The target was a 3-phenylpropionate dioxygenase from Actinomycetes, and the sequence used may represent just one domain of the enzyme. Its site combined strand, helix and loop surfaces, with exposed hydrophobic side chains bordered by both acidic and basic ones. The binder was a helical minibinder of 92 residues. All structures and outcomes described here were predicted by computation, and none was measured.

Target sequence: MTALLPETASGITVERLLLQYEVEQFLYHEADLLGRHDYDAWLALFTDDLRYYMPIRRNHSSRDPETVEHDDALALIDDDKPFLAERIAKIATGKAWADDPLPRVRHLLTNVVIGEEDAKAGEFTVTSYLLIVRNRLEDEQDSFVCGRTDRFRRTPDGLRISRRRIVLDQSVILSKNMSVMF

Starting binder sequence: EDPYEAMRRLIRELLEILINPSLSPEEKVERMVKRFEEFYREANDDPEDDHYFERYLARFETLLRVLLNPDGGDPDDIARIIEFFVAELWLV

A model of the two together, with the target as the first chain:
């Protein structure tokens, strides 16, 4: 039997384990807030300099050598925090047909990976996969699958998100609405 | 009025503009943006919403101009943008 030296643990430290737990609890709390339609508390999880965006994806980038594959400046959603608050405020009016009655929504997240840390800025990246299942009335059921890249920041009040990049994995529209938060 | 039928009608109208061979890319953008704005205003007469909608409409126009103006823009990419933006009108 050839003994192999174990590879160095992939940067796993007690601090990294504690951070992993903290991040996962934050994301589970966020999912719970969204399932409760507590959008004011949800919005409070973001910093005032938030960028919340869904960049466009190009179908045939590998077949067209001049195609820009992805440009974070061209986005389907590109909200700062005040604009995101305006979307929430419209929901609160009760005029949005897709939220009357309020749908039952589950945010299921997995594959939570902490990326590079910027200790001087107190920031780090987190990637995750998200499945949203939305049921409304007897005849509306939708699901959305996306990847998220979040920039987390430590603040005096705890972790907050300063940047959320959303990549939706499916054609959004089969005559459905987008009345979910990512 | 069924909101899903209204949204499907709008998508159809925008796609008809997209595929119209008599229209230049600039004419396609202008007509699609105008039709999208008309649809919104038919459903919404609250002037307090104009700030929110105008930023949203500007984003739609910007994406159309970029994608229709490149050499050989992919109509499937543009159709996805149309469908996305119509689906985002659920607030109307």
């Amino acid at each position: 039997m050839t003994a192999l030296l174990p590879e160095t643990a992939s940067g796993i430290t007690v601090e990294r384990l504690l951070l992993q737990y903290e991040v996962e609890q934050f994301l589970y709390h966020e999912a719970d807030l969204l399932g409760r339609h507590d959008y004011d508390a949800w919005l409070a999880l973001f910093t005032d300099d938030l960028r919340y965006y869904m960049p466009i994806r190009r179908n045939h980038s590998s077949r067209d050598p001049e195609t820009v594959e992805h440009d974070d400046a061209l986005a389907l959603i590109d909200d700062d925090k005040p604009f995101l608050a305006e979307r929430i405020a419209k929901i609160a009016t009760g005029k949005a047909w897709a939220d009357d009655p309020l749908p039952r929504v589950r945010h299921l997240l997995t594959n939570v990976v902490i990326g590079e840390e910027d200790a001087k800025a107190g920031e780090f990246t987190v990637t995750s996969y998200l499945l949203i299942v939305r049921n409304r009335l007897e005849d509306e059921q939708d699901s959305f699958v996306c990847g998220r890249t979040d920039r987390f920041r430590r603040t005096p009040d705890g972790l907050r998100i300063s940047r959320r990049r959303i990549v939706l994995d499916q054609s959004v529209i089969l005559s459905k609405n987008m009345s979910v938060m990512f | 009025e069924d909101p899903y039928e209204a949204m499907r009608r709008l998508i159809r109208e925008l796609l008809e503009i997209l595929i119209n061979p008599s229209l230049s890319p600039e004419e396609k953008v202008e007509r699609m943006v105008k039709r999208f704005e008309e649809f919104y205003r038919e459903a919404n007469d609250d002037p307090e919403d104009d700030h929110y909608f105008e930023r949203y409409l500007a984003r739609f126009e910007t994406l159309l101009r970029v994608l229709l103006n490149p050499d050989g823009g992919d109509p499937d990419d543009i159709a996805r943008i149309i469908e996305f933006f119509v689906a985002e009108l659920w607030l109307v």

In the starting model, binder helices 3 and 4 formed most of the interface. Binder L63, V66, F84 and F85 covered a hydrophobic patch that included target M54, I56, L74, L76 and I77. Binder Y52 lay against target F83, R87 and K90, while binder R55 and R59 formed salt bridges with target D80 and D79, respectively. Binder helix 1 and the C-terminal loop met the region around target W97. Each variant was made from the running best, initially the starting design, and compared with it.

The E83S variant scored level with the running best. In binder helix 4, E83 had only grazed target S171 and I173, whereas the smaller, neutral serine rested against I173. Elsewhere, the salt bridge between binder R55 and target D80 disappeared. These differences were either minor or offset each other, and the change was not kept.

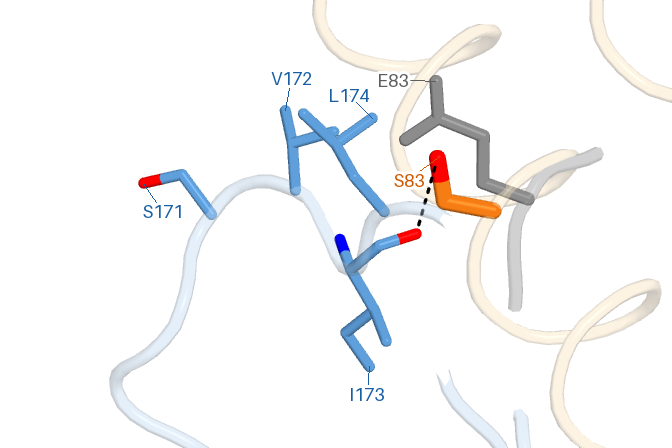
E83S near target S171, V172, I173 and L174, with the old side chain in gray, the new one in orange and target residues in blue. The close-ups each come from a single predicted structure, whose polar contacts are dashed; some don't hold up in repeat predictions, and the text doesn't count them.

W90G left predicted binding about the same. In the binder's C-terminal loop, W90 had contacted target I91, A96, W97, N177 and S179, with a backbone hydrogen bond to W97. Glycine only skimmed target A96 through D99. The backbone hydrogen bond between binder A87 and target M178 was also lost, while the backbone of binder V92 gained one to target K90. The tryptophan apparently mattered less than its broad contact suggested, perhaps because the loop could rearrange. The change was not adopted.

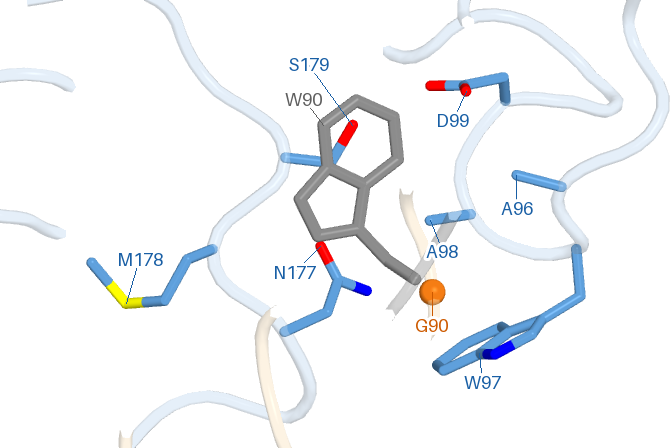
W90G with target A96, W97, A98, D99, N177, M178 and S179.

With E83K, computed binding was essentially unchanged. The lysine reversed the charge and made no persistent contact with the target, giving up the glutamate's marginal approach to S171 and I173. Binder R80 gained a hydrogen bond to the backbone of target R57, but this brought two positive charges close together. Binder L91 reached target R87, and the salt bridge from binder R55 to target D80 was again lost. The running best stood.

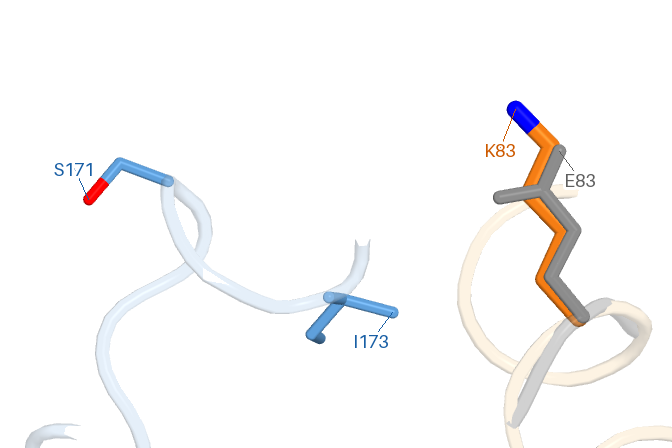
E83K beside target S171 and I173.

E83Q scored about the same as the running best. The neutral glutamine brushed target V172 and I173, much as glutamate had brushed S171 and I173, and binder R55 once more lost its salt bridge to target D80. Since serine, lysine and glutamine were all tolerated, binder position 83 appeared to lie at the rim of the interface, where size and charge counted for little. Glutamate was retained.

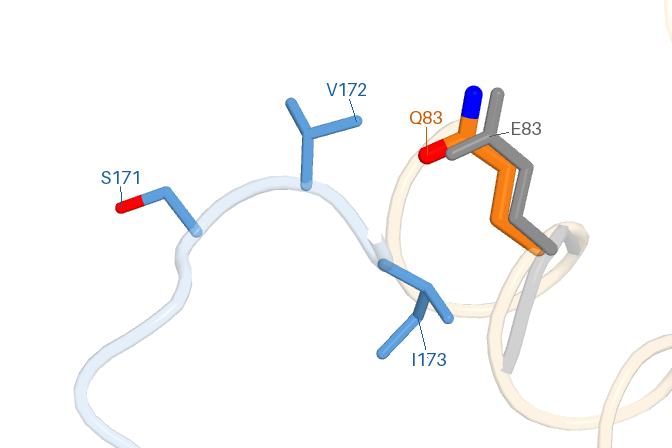
E83Q beside target S171, V172 and I173.

F85R was predicted to weaken binding. The phenylalanine in binder helix 4 had rested on target L76. Arginine instead formed a hydrogen bond to that residue's backbone, and binder R59 lost its packing against target D78. An exposed leucine is well matched by an aromatic ring, and the new polar bond probably could not repay the loss of that nonpolar cover. The variant was discarded.

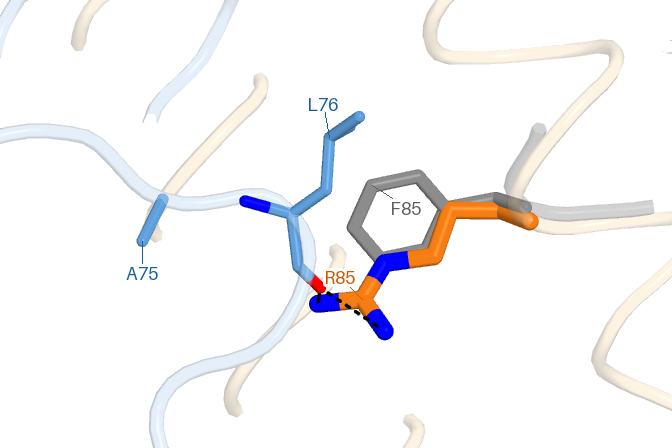
F85R next to target A75 and L76.

For F84Y, predicted binding was weaker. Binder F84, also in helix 4, had sat among target M54, L76, I77 and M178. Tyrosine kept L76 and M178 but exchanged M54 and I77 for L168 and I173, and formed a hydrogen bond to the backbone of target Q170. Binder L67 lost contact with target R58, the backbone bond from binder A87 to target M178 broke, and binder R59 came near the similarly charged target R87. A new hydrogen bond from the backbone of binder V92 to target K90 did not make up the difference. The added hydroxyl most likely displaced the ring from a pocket better suited to a purely nonpolar group, and F84 stayed.

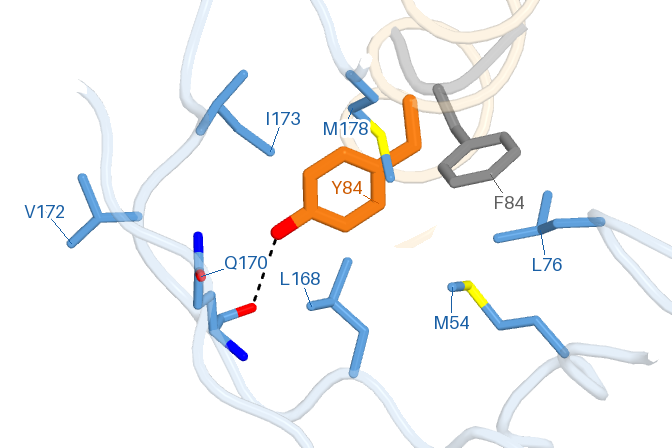
F84Y among target M54, L76, L168, Q170, V172, I173 and M178.

H51S made no appreciable difference to computed binding. The histidine in binder helix 3 had formed a hydrogen bond with target E86, which the shorter serine scarcely reached. The contacts of binder R55 with target D80 and of binder L67 with target R58 were also lost. The bond to E86 therefore seemed dispensable, as exposed hydrogen bonds that compete with water often are. The change was not carried forward.

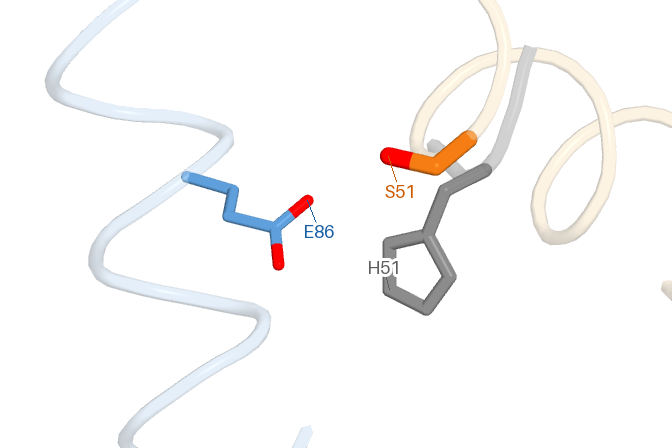
H51S opposite target E86.

The W90M variant scored neither above nor below the running best to any clear degree. Methionine replaced the tryptophan's broad contact around target W97 with a light touch on target K176 and N177. Binder Y4 lost its packing on target W97 and its hydrogen bond to target E140, and binder A87 its backbone bond to target M178. Binder E83 gained a hydrogen bond to target S171, and the positive charges of binder R80 and target R57 drew close. Together with the glycine variant, this suggested that binder position 90 did not need a large aromatic group. The running best was unchanged.

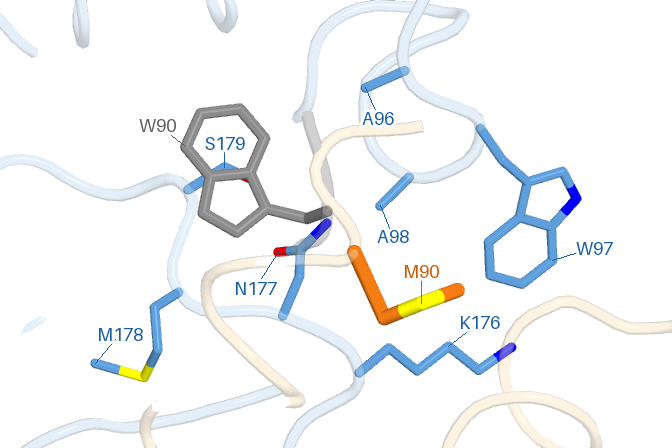
W90M with target A96, W97, A98, K176, N177, M178 and S179.

V92L was predicted neither to improve nor to impair binding. At the binder's C-terminus, valine had made only glancing contact with target W97. Leucine lay against target K90 and bonded to it through the backbone, while binder L67 lost contact with target R58. Contacts made by a chain end may be too mobile to contribute much, and the change was left out.

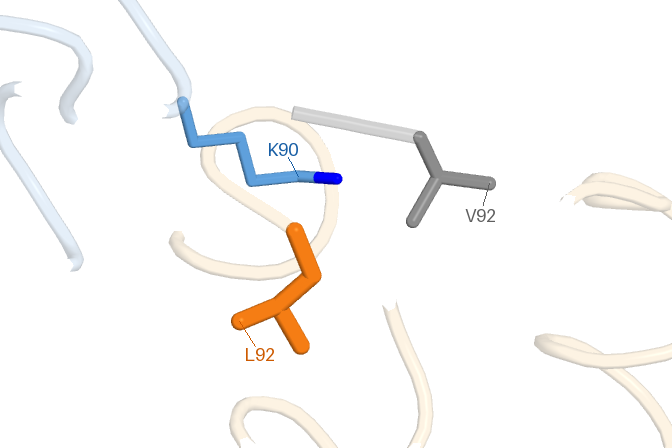
V92L near target K90, with the old binder superimposed on the new pose.

Computed binding held steady with I82V. Neither isoleucine nor valine at this position in binder helix 4 made lasting contact with the target. Both are branched and nonpolar, so removing one carbon presumably disturbed the binder little. Isoleucine was retained.

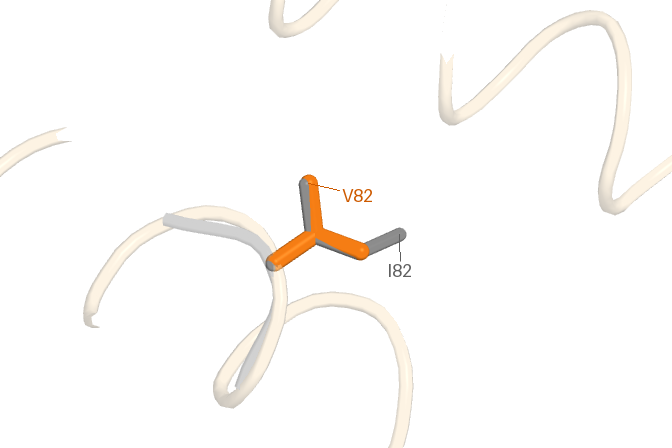
I82V, with no target residue close enough to be drawn.

M7K was predicted to improve binding. In binder helix 1, methionine had packed against target W97, whereas lysine only lightly approached target W97, K176 and N177. No new hydrogen bond or salt bridge appeared, so the contacts did not explain the gain. One possibility was that lysine better suited a partly exposed position on the helix. This variant became the running best, and subsequent variants carried K7.

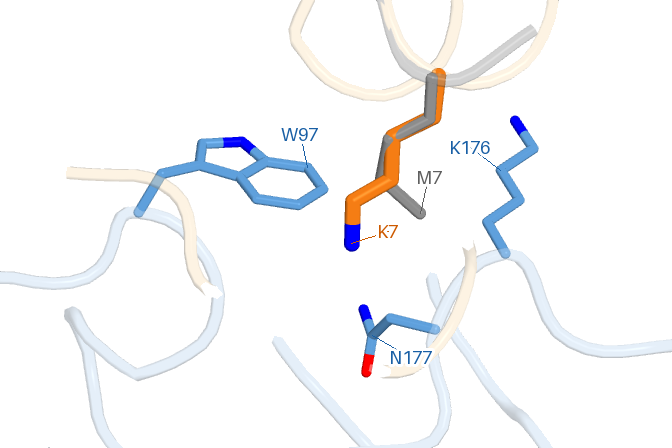
M7K near target W97, K176 and N177.

L63F scored far below the running best. The leucine in binder helix 3 had fitted against target L74 and L76, and phenylalanine reached I56 and A75 as well. Binder R59 gained a hydrogen bond to the backbone of target L76, but binder L67 lost contact with target R58. The added contacts did not account for so large a drop; the bulkier, rigid ring may have crowded a closely packed part of the interface. The change was rejected.

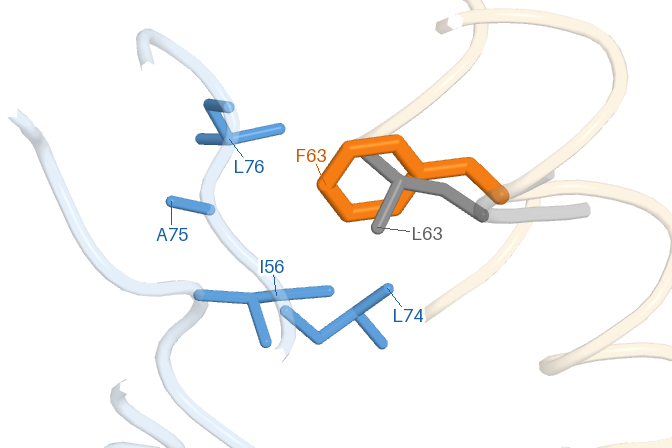
L63F against target I56, L74, A75 and L76.

With R80Q, computed binding went up. The arginine in binder helix 4 had lain against target S171. Glutamine instead rested on target R57 and formed a hydrogen bond to its backbone, and binder W90 gained a hydrogen bond to the backbone of target K90. A neutral amide could probably approach target R57 and R58 without the charge repulsion that arginine would meet there. The design carrying M7K+R80Q became the running best.

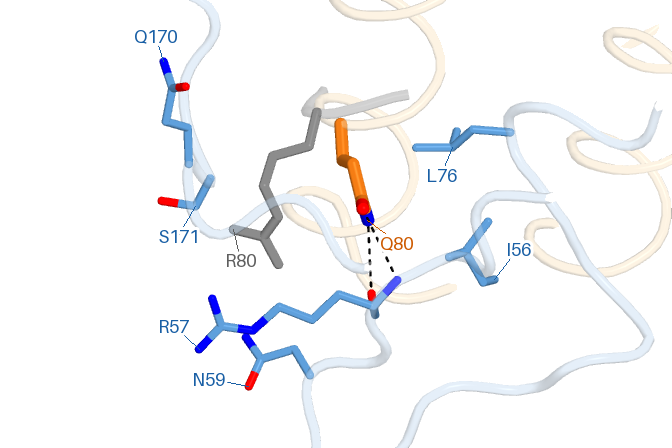
R80Q with target I56, R57, N59, L76, Q170 and S171.

V66R was predicted to impair binding. Both valine and arginine at this position in binder helix 3 touched target L74, but the hydrogen bond from binder W90 to the backbone of target K90 was lost. The arginine gained no polar partner, and its charge was probably a poor match for the edge of the hydrophobic patch. Valine stayed.

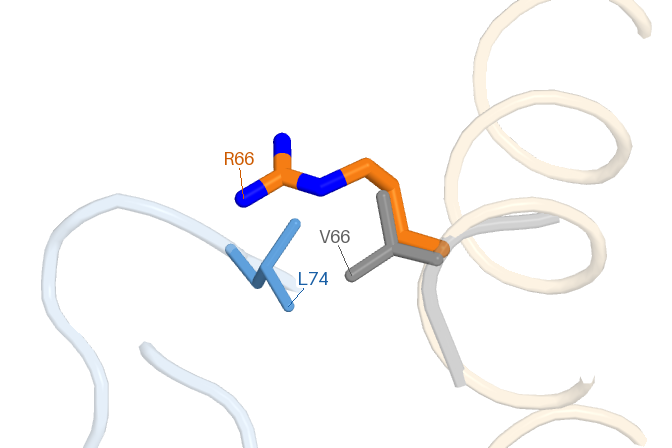
V66R beside target L74.

Predicted binding was much weaker for I82R. The isoleucine had no persistent target contact, yet with arginine the binder could no longer be placed reliably on the target. Since valine had been tolerated, this position may have supported the binder's own hydrophobic core, where a long, charged side chain could unsettle helix 4. The variant was discarded.

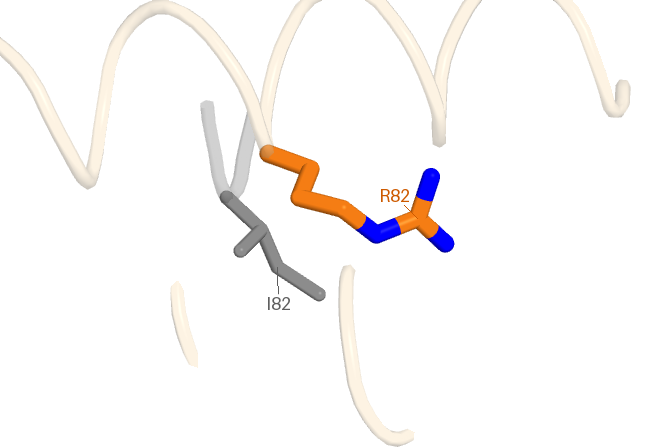
I82R, with no target residue near enough to be shown.

V92Q scored on a par with the running best. The binder's terminal glutamine, like the valine it replaced, only grazed target K95, A96 and W97. Binder H51 lost its hydrogen bond to target E86, and binder L63 its contact with target L76. As with leucine, the identity of the last residue seemed to matter little, and the change was not kept.

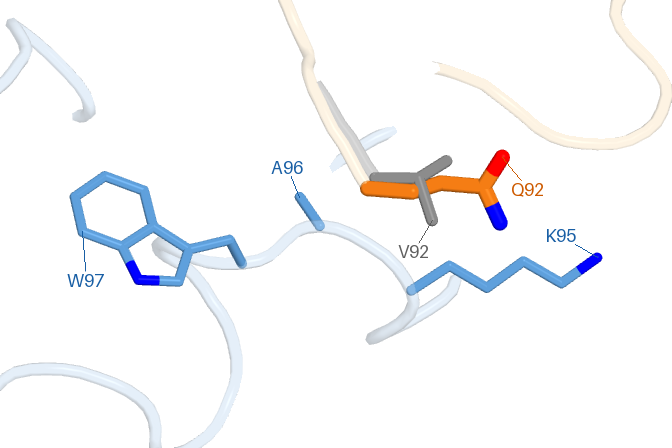
V92Q near target K95, A96 and W97.

The best design overall carried M7K+R80Q. It scored above the starting design, and its interface was predicted with confidence. In the final model, binder D77 also formed a salt bridge with target R58, next to the contact between binder Q80 and target R57.

Final binder sequence: EDPYEAKRRLIRELLEILINPSLSPEEKVERMVKRFEEFYREANDDPEDDHYFERYLARFETLLRVLLNPDGGDPDDIAQIIEFFVAELWLV

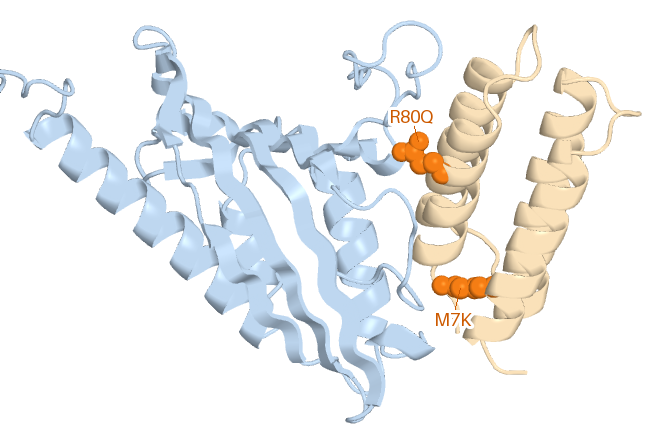
The whole final complex, with the target in pale blue, the binder in pale orange and the changed side chains, K7 and Q80, as orange spheres.

The predictions favored a binder that covered the hydrophobic patch of target M54, L74, L76 and I77 with closely fitted nonpolar side chains: leucine at binder position 63, valine at 66, and phenylalanine at 84 and 85. They disfavored a larger ring at 63, an added hydroxyl at 84 and arginine at 66 or 85. Beside target R57, neutral glutamine was preferred to arginine at binder position 80. Lysine was preferred to methionine at binder position 7, for reasons the contacts left unclear. Binder position 82 was best kept nonpolar, although it lay away from the target. Binder Y52, R55 and R59 engaged the target's F83, D80 and D79 in both the starting and final models, but were never varied. Binder positions 51, 83, 90 and 92 tolerated every change tried, and the predictions gave little reason to seek more contact there.